The target is YwnH, a putative bacterial phosphinothricin acetyltransferase: MYIRDAQITDLTAIVQIYNSTISDRMATADTTPVTVESRLPWLQNRDFRYRPVWVMETTEKETVGWLSFNHFYGRPAYHHTAEISIYVAENYRRCGIGSQFLEKAIADCPQLEIKILLGFIFAHNQPSLILFKNYGFQSWGLLPQVAELDNQEKDLEILGLKIK

The starting binder is a nanobody, numbered sequentially along its chain: QVQLQESGGGLVQPGGSLRLSCAASGSPVSNLYLGWYRQAPGKQREQVATINAKGGINYADSVKGRFTISRDNAKNTVYLQMNSLKPEDTAVYYCNAIEYSKGGVAYTSWGQGTQVTVSS

The site includes a target helix carrying E103, I106, A107 and P110, the nearby Y135, and the final strand, L161 to K164. The nanobody's CDR3 pairs with that strand, while its framework meets the helix and the target's N-terminus. Every structure and effect on binding here comes from computation, not experiment. Each design edits the best one so far, called the parent.

Is there any binding penalty from A106K? Yes, a large one is predicted. In the parent, this CDR3 alanine rests against the target's L161 and makes backbone hydrogen bonds with K162 and K164. With lysine, no reliable pose emerges, perhaps because a long, charged side chain cannot fit there.

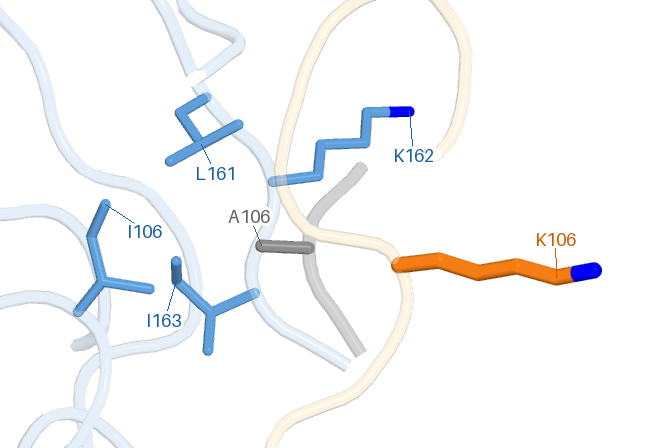
A106K laid onto the parent's pose near target I106 and L161 to I163, with the old side chain gray, the new one orange and target residues blue. Only one of the repeated predictions is pictured each time, with dashes for its possible hydrogen bonds; the text counts only contacts that most of the models share.

Does I98V+Y100R leave binding intact? No, predicted binding weakens. In CDR3, V98 touches the target's I106 and A107 just as isoleucine did. R100 keeps target Y135 and adds a hydrogen bond to the backbone of N134, but loses I106. Less hydrophobic contact may be the cost, though we cannot separate the edits.

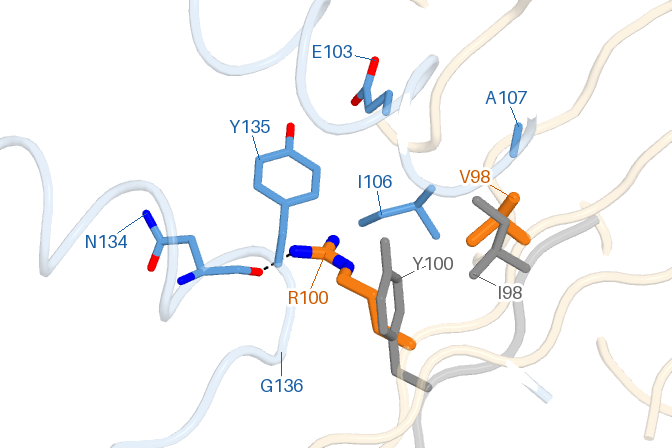
I98V+Y100R near target E103, I106, A107 and Y135.

Should we worry about I98L+A106G? Yes, binding is expected to worsen sharply. The parent's contacts with the helix and strand give way to an uncertain pose. Leucine branches differently from isoleucine, and glycine removes a methyl group and loosens the backbone; either could be responsible.

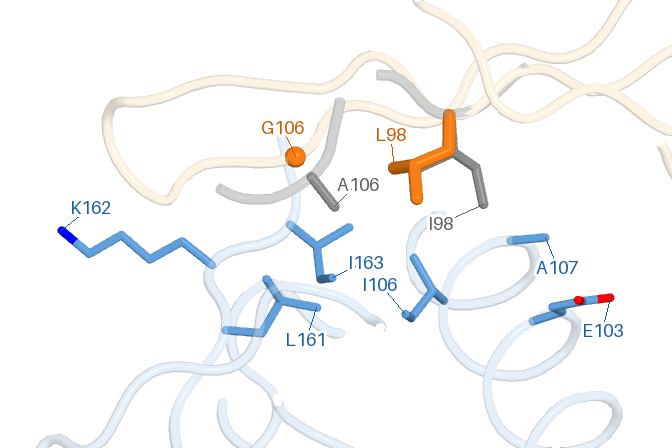
I98L+A106G laid onto the parent's pose, beside target I106, A107 and L161.

How does T108V bind compared with the parent? Much more tightly, in the model. This CDR3 threonine offered only backbone hydrogen bonding with the target's K164. Valine keeps that and nestles against target I106, A107 and P110, while the binder's K102 gains a backbone hydrogen bond to Q138. Swapping a hydroxyl for a methyl apparently suits this nonpolar patch. The design becomes the parent.

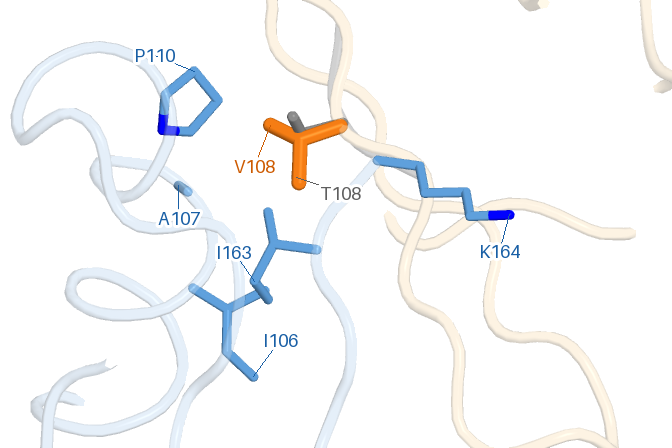
T108V among target I106, A107, P110 and K164.

What is the verdict on G103V+G104R? Strongly unfavorable for predicted binding. In the parent's CDR3, G103 only grazes the target's Q138, and G104 pairs with the backbone of K162. The new design has no dependable pose. Glycine allows turns that other residues resist, so the loop may need one or both.

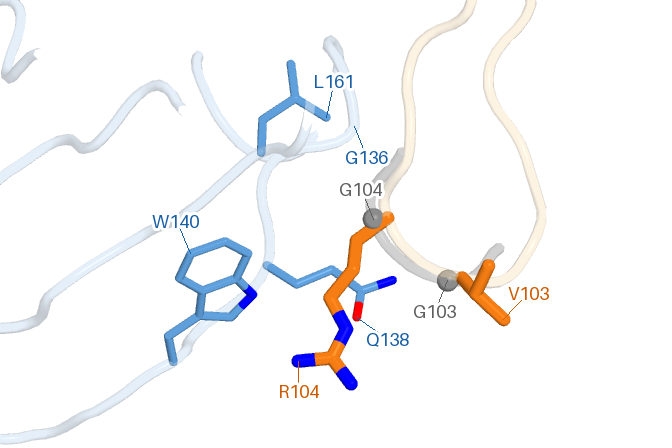
G103V+G104R near target G136, Q138, W140 and L161.

Tighter or looser binding after V108S? Far looser, by prediction. Serine retains the target's P110 and the K164 pairing, and even hydrogen-bonds to the backbone of A107. But valine's packing against I106 and A107 disappears, as does the bond from binder K102 to Q138. A new hydrogen bond seems a poor trade for nonpolar contact here.

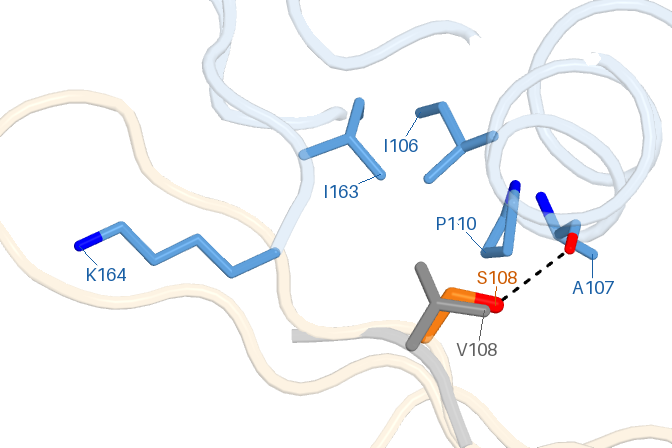
V108S beside target I106, A107 and P110.

Does N96R+A106L carry a binding penalty? Yes, a heavy computed one. N96, at the base of CDR3, only brushed the target's A107, while the binder's A106 lay against L161. With both enlarged, the model cannot place the nanobody with confidence. Crowding at either position is plausible.

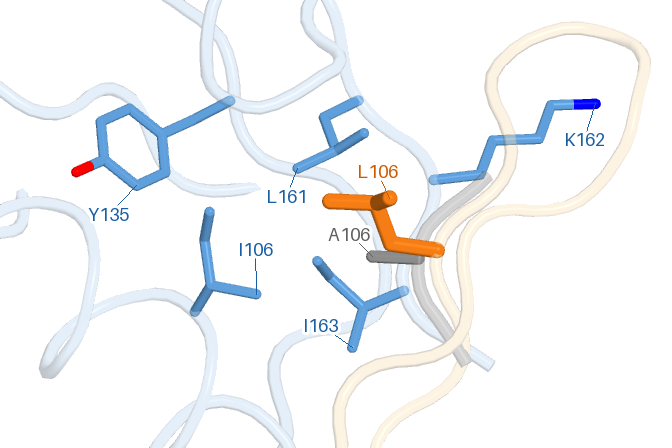
A106L laid onto the parent's pose, near target I106, Y135 and L161.

Does binding survive G103T+V108A intact? No, it is predicted to suffer badly, and no trustworthy pose remains. Alanine would cover less of the target's I106, A107 and P110 than valine, and threonine may strain the loop near Q138. The edits come together, so neither takes the blame alone.

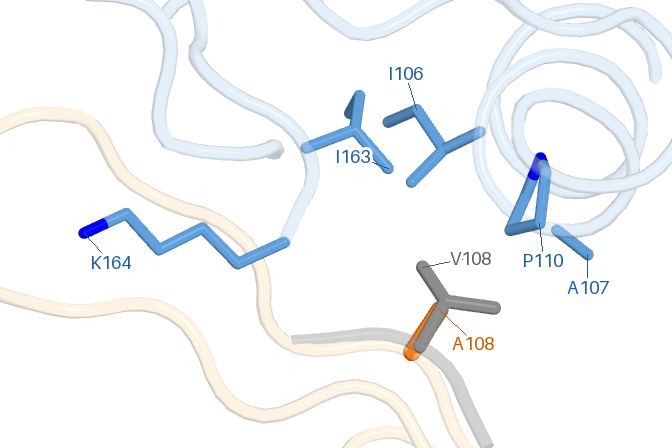
V108A near target I106, A107 and P110.

Is A106I cause for concern? Yes, modelled binding falls steeply. Alanine's fit beside the target's L161 is replaced by no convincing pose. Isoleucine is uncharged and normally comfortable in strands, so its failure, alongside lysine's, points to a lack of room.

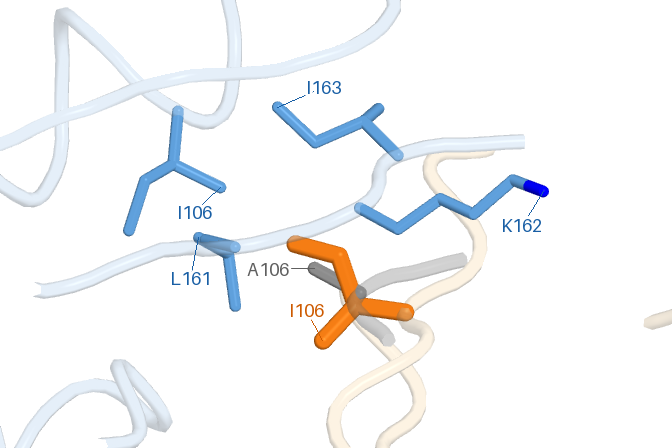
A106I beside target I106 and L161 to I163.

How does Y33L+V105T compare with the parent? It is predicted to bind more tightly. In CDR1, L33 gives up tyrosine's hydrogen bond to the target's E103 but still touches E103 and Y135. In CDR3, T105 lies against target K162 and K164 as valine did. Nearby, the binder's Y37 gains contact with A107, T50 packs against E103, and Y100 trades I106 for G136. The interface may settle better, though neither edit is isolated. Both carry forward into the new parent.

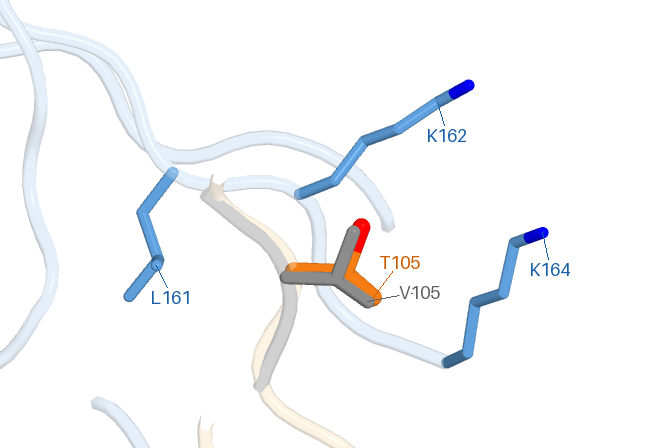
V105T next to target L161, K162 and K164.

And the verdict on Y100I+T105A? Neutral, with predicted binding about unchanged. I100 keeps the target's Y135 but lets go of G136, and A105 still meets K162 and K164. The binder's Q47 loses its hydrogen bond to E103. Both positions seem tolerant of these smaller side chains, unless their effects cancel. The parent stays.

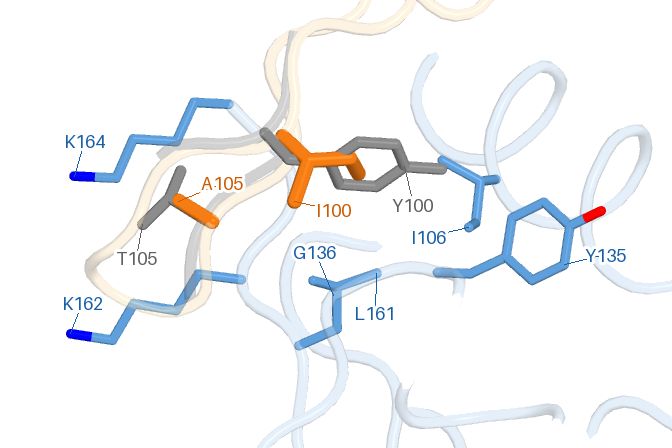
Y100I+T105A with target Y135, G136, K162 and K164.

Does G103T+A106Y tighten or loosen binding? It loosens it greatly, the model suggests, leaving the pose unresolved. An aromatic ring replaces the methyl beside the target's L161, which fits our crowding explanation, but losing the glycine near Q138 could also contribute.

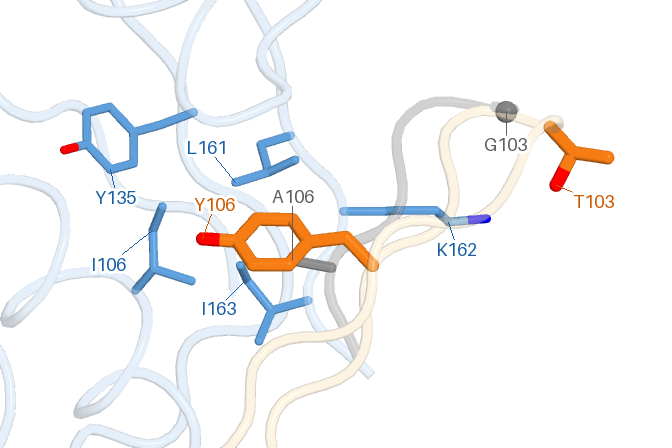
G103T+A106Y laid onto the parent's pose, near target I106, Y135 and L161.

Any penalty from K102T? None is predicted, and no bonus either. This CDR3 position hydrogen-bonds to the target's Q138 through its backbone, which threonine supplies as well as lysine. That probably explains the indifference, and the parent keeps K102.

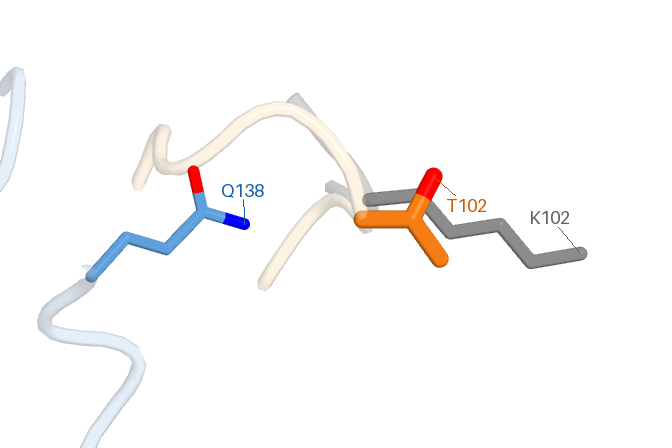
K102T beside target Q138.

Does A106L on its own leave binding intact? No, computed binding is far weaker. Leucine keeps the target's L161 and the pairing with K162 and K164, and even reaches target I106. Yet the binder's G104 loses its bond to K162, K102 its bond to Q138, and L33 its contact with E103. The extra bulk seems to push neighboring contacts apart.

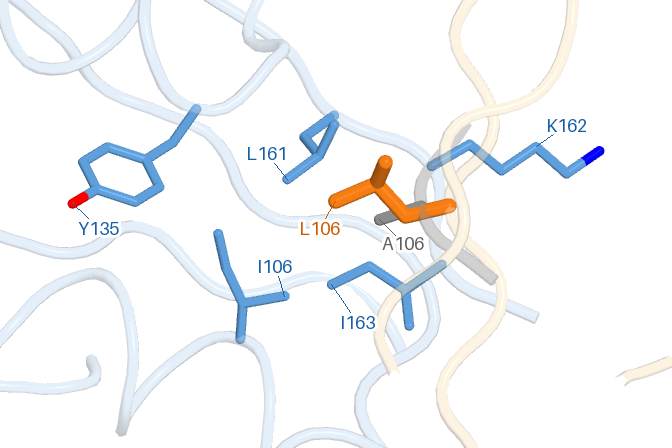
A106L among target I106, Y135 and L161 to I163.

Should Y100F worry us? No, it is expected to enhance binding. Phenylalanine keeps the target's Y135 and exchanges G136 for I106, although the binder's Q47 loses its hydrogen bond to E103. Tyrosine's hydroxyl made no hydrogen bond to the target, and the plain ring may sit better against these hydrophobic residues. This edit is kept.

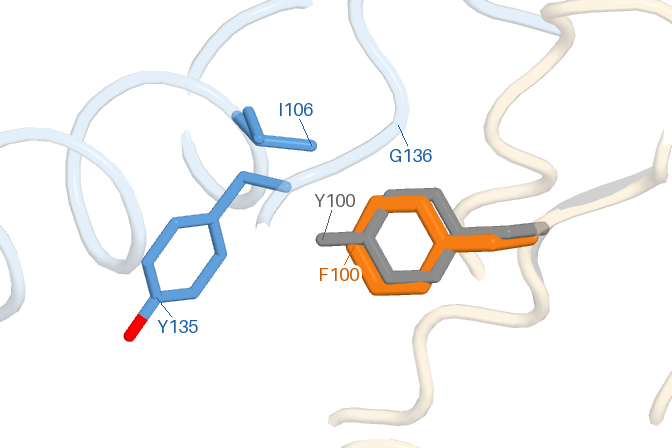
Y100F with target I106, Y135 and G136.

The best design is therefore Y33L+Y100F+V105T+T108V, with a confidently modelled interface and much stronger predicted binding than the start: QVQLQESGGGLVQPGGSLRLSCAASGSPVSNLLLGWYRQAPGKQREQVATINAKGGINYADSVKGRFTISRDNAKNTVYLQMNSLKPEDTAVYYCNAIEFSKGGTAYVSWGQGTQVTVSS

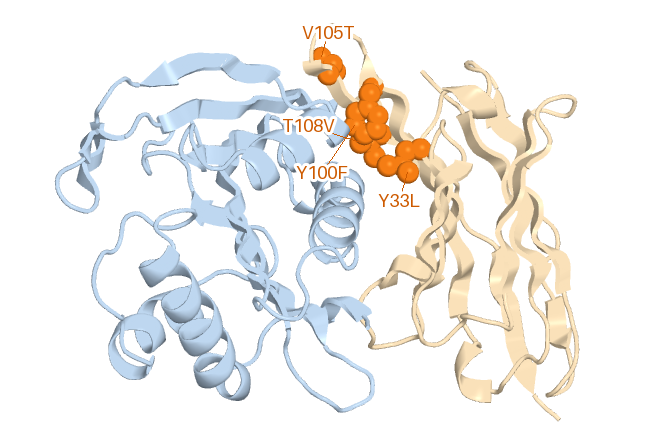
The final complex, with the target pale blue, the binder pale orange and the changed side chains as orange spheres.

So what does this target want? The predictions favor a CDR3 that pairs with target K162 and K164 through binder positions 104, 106 and 108, while covering the neighboring helix with nonpolar side chains. That means valine at 108 against I106, A107 and P110, phenylalanine at 100 against I106 and Y135, and the original isoleucine at 98. Binder position 106 is best left as alanine, while 102 and 105 appear more forgiving.

Around that core, binder L33 and T50 meet E103, and the unedited framework residues Q44, R45, D61 and W110 hold the target's N-terminus and helix, including a salt bridge from R45 to D108. The predictions argue against bulk at binder position 106 and hydroxyl-bearing side chains at 108. They also suggest leaving G103 and G104 alone, although those were only changed in paired edits.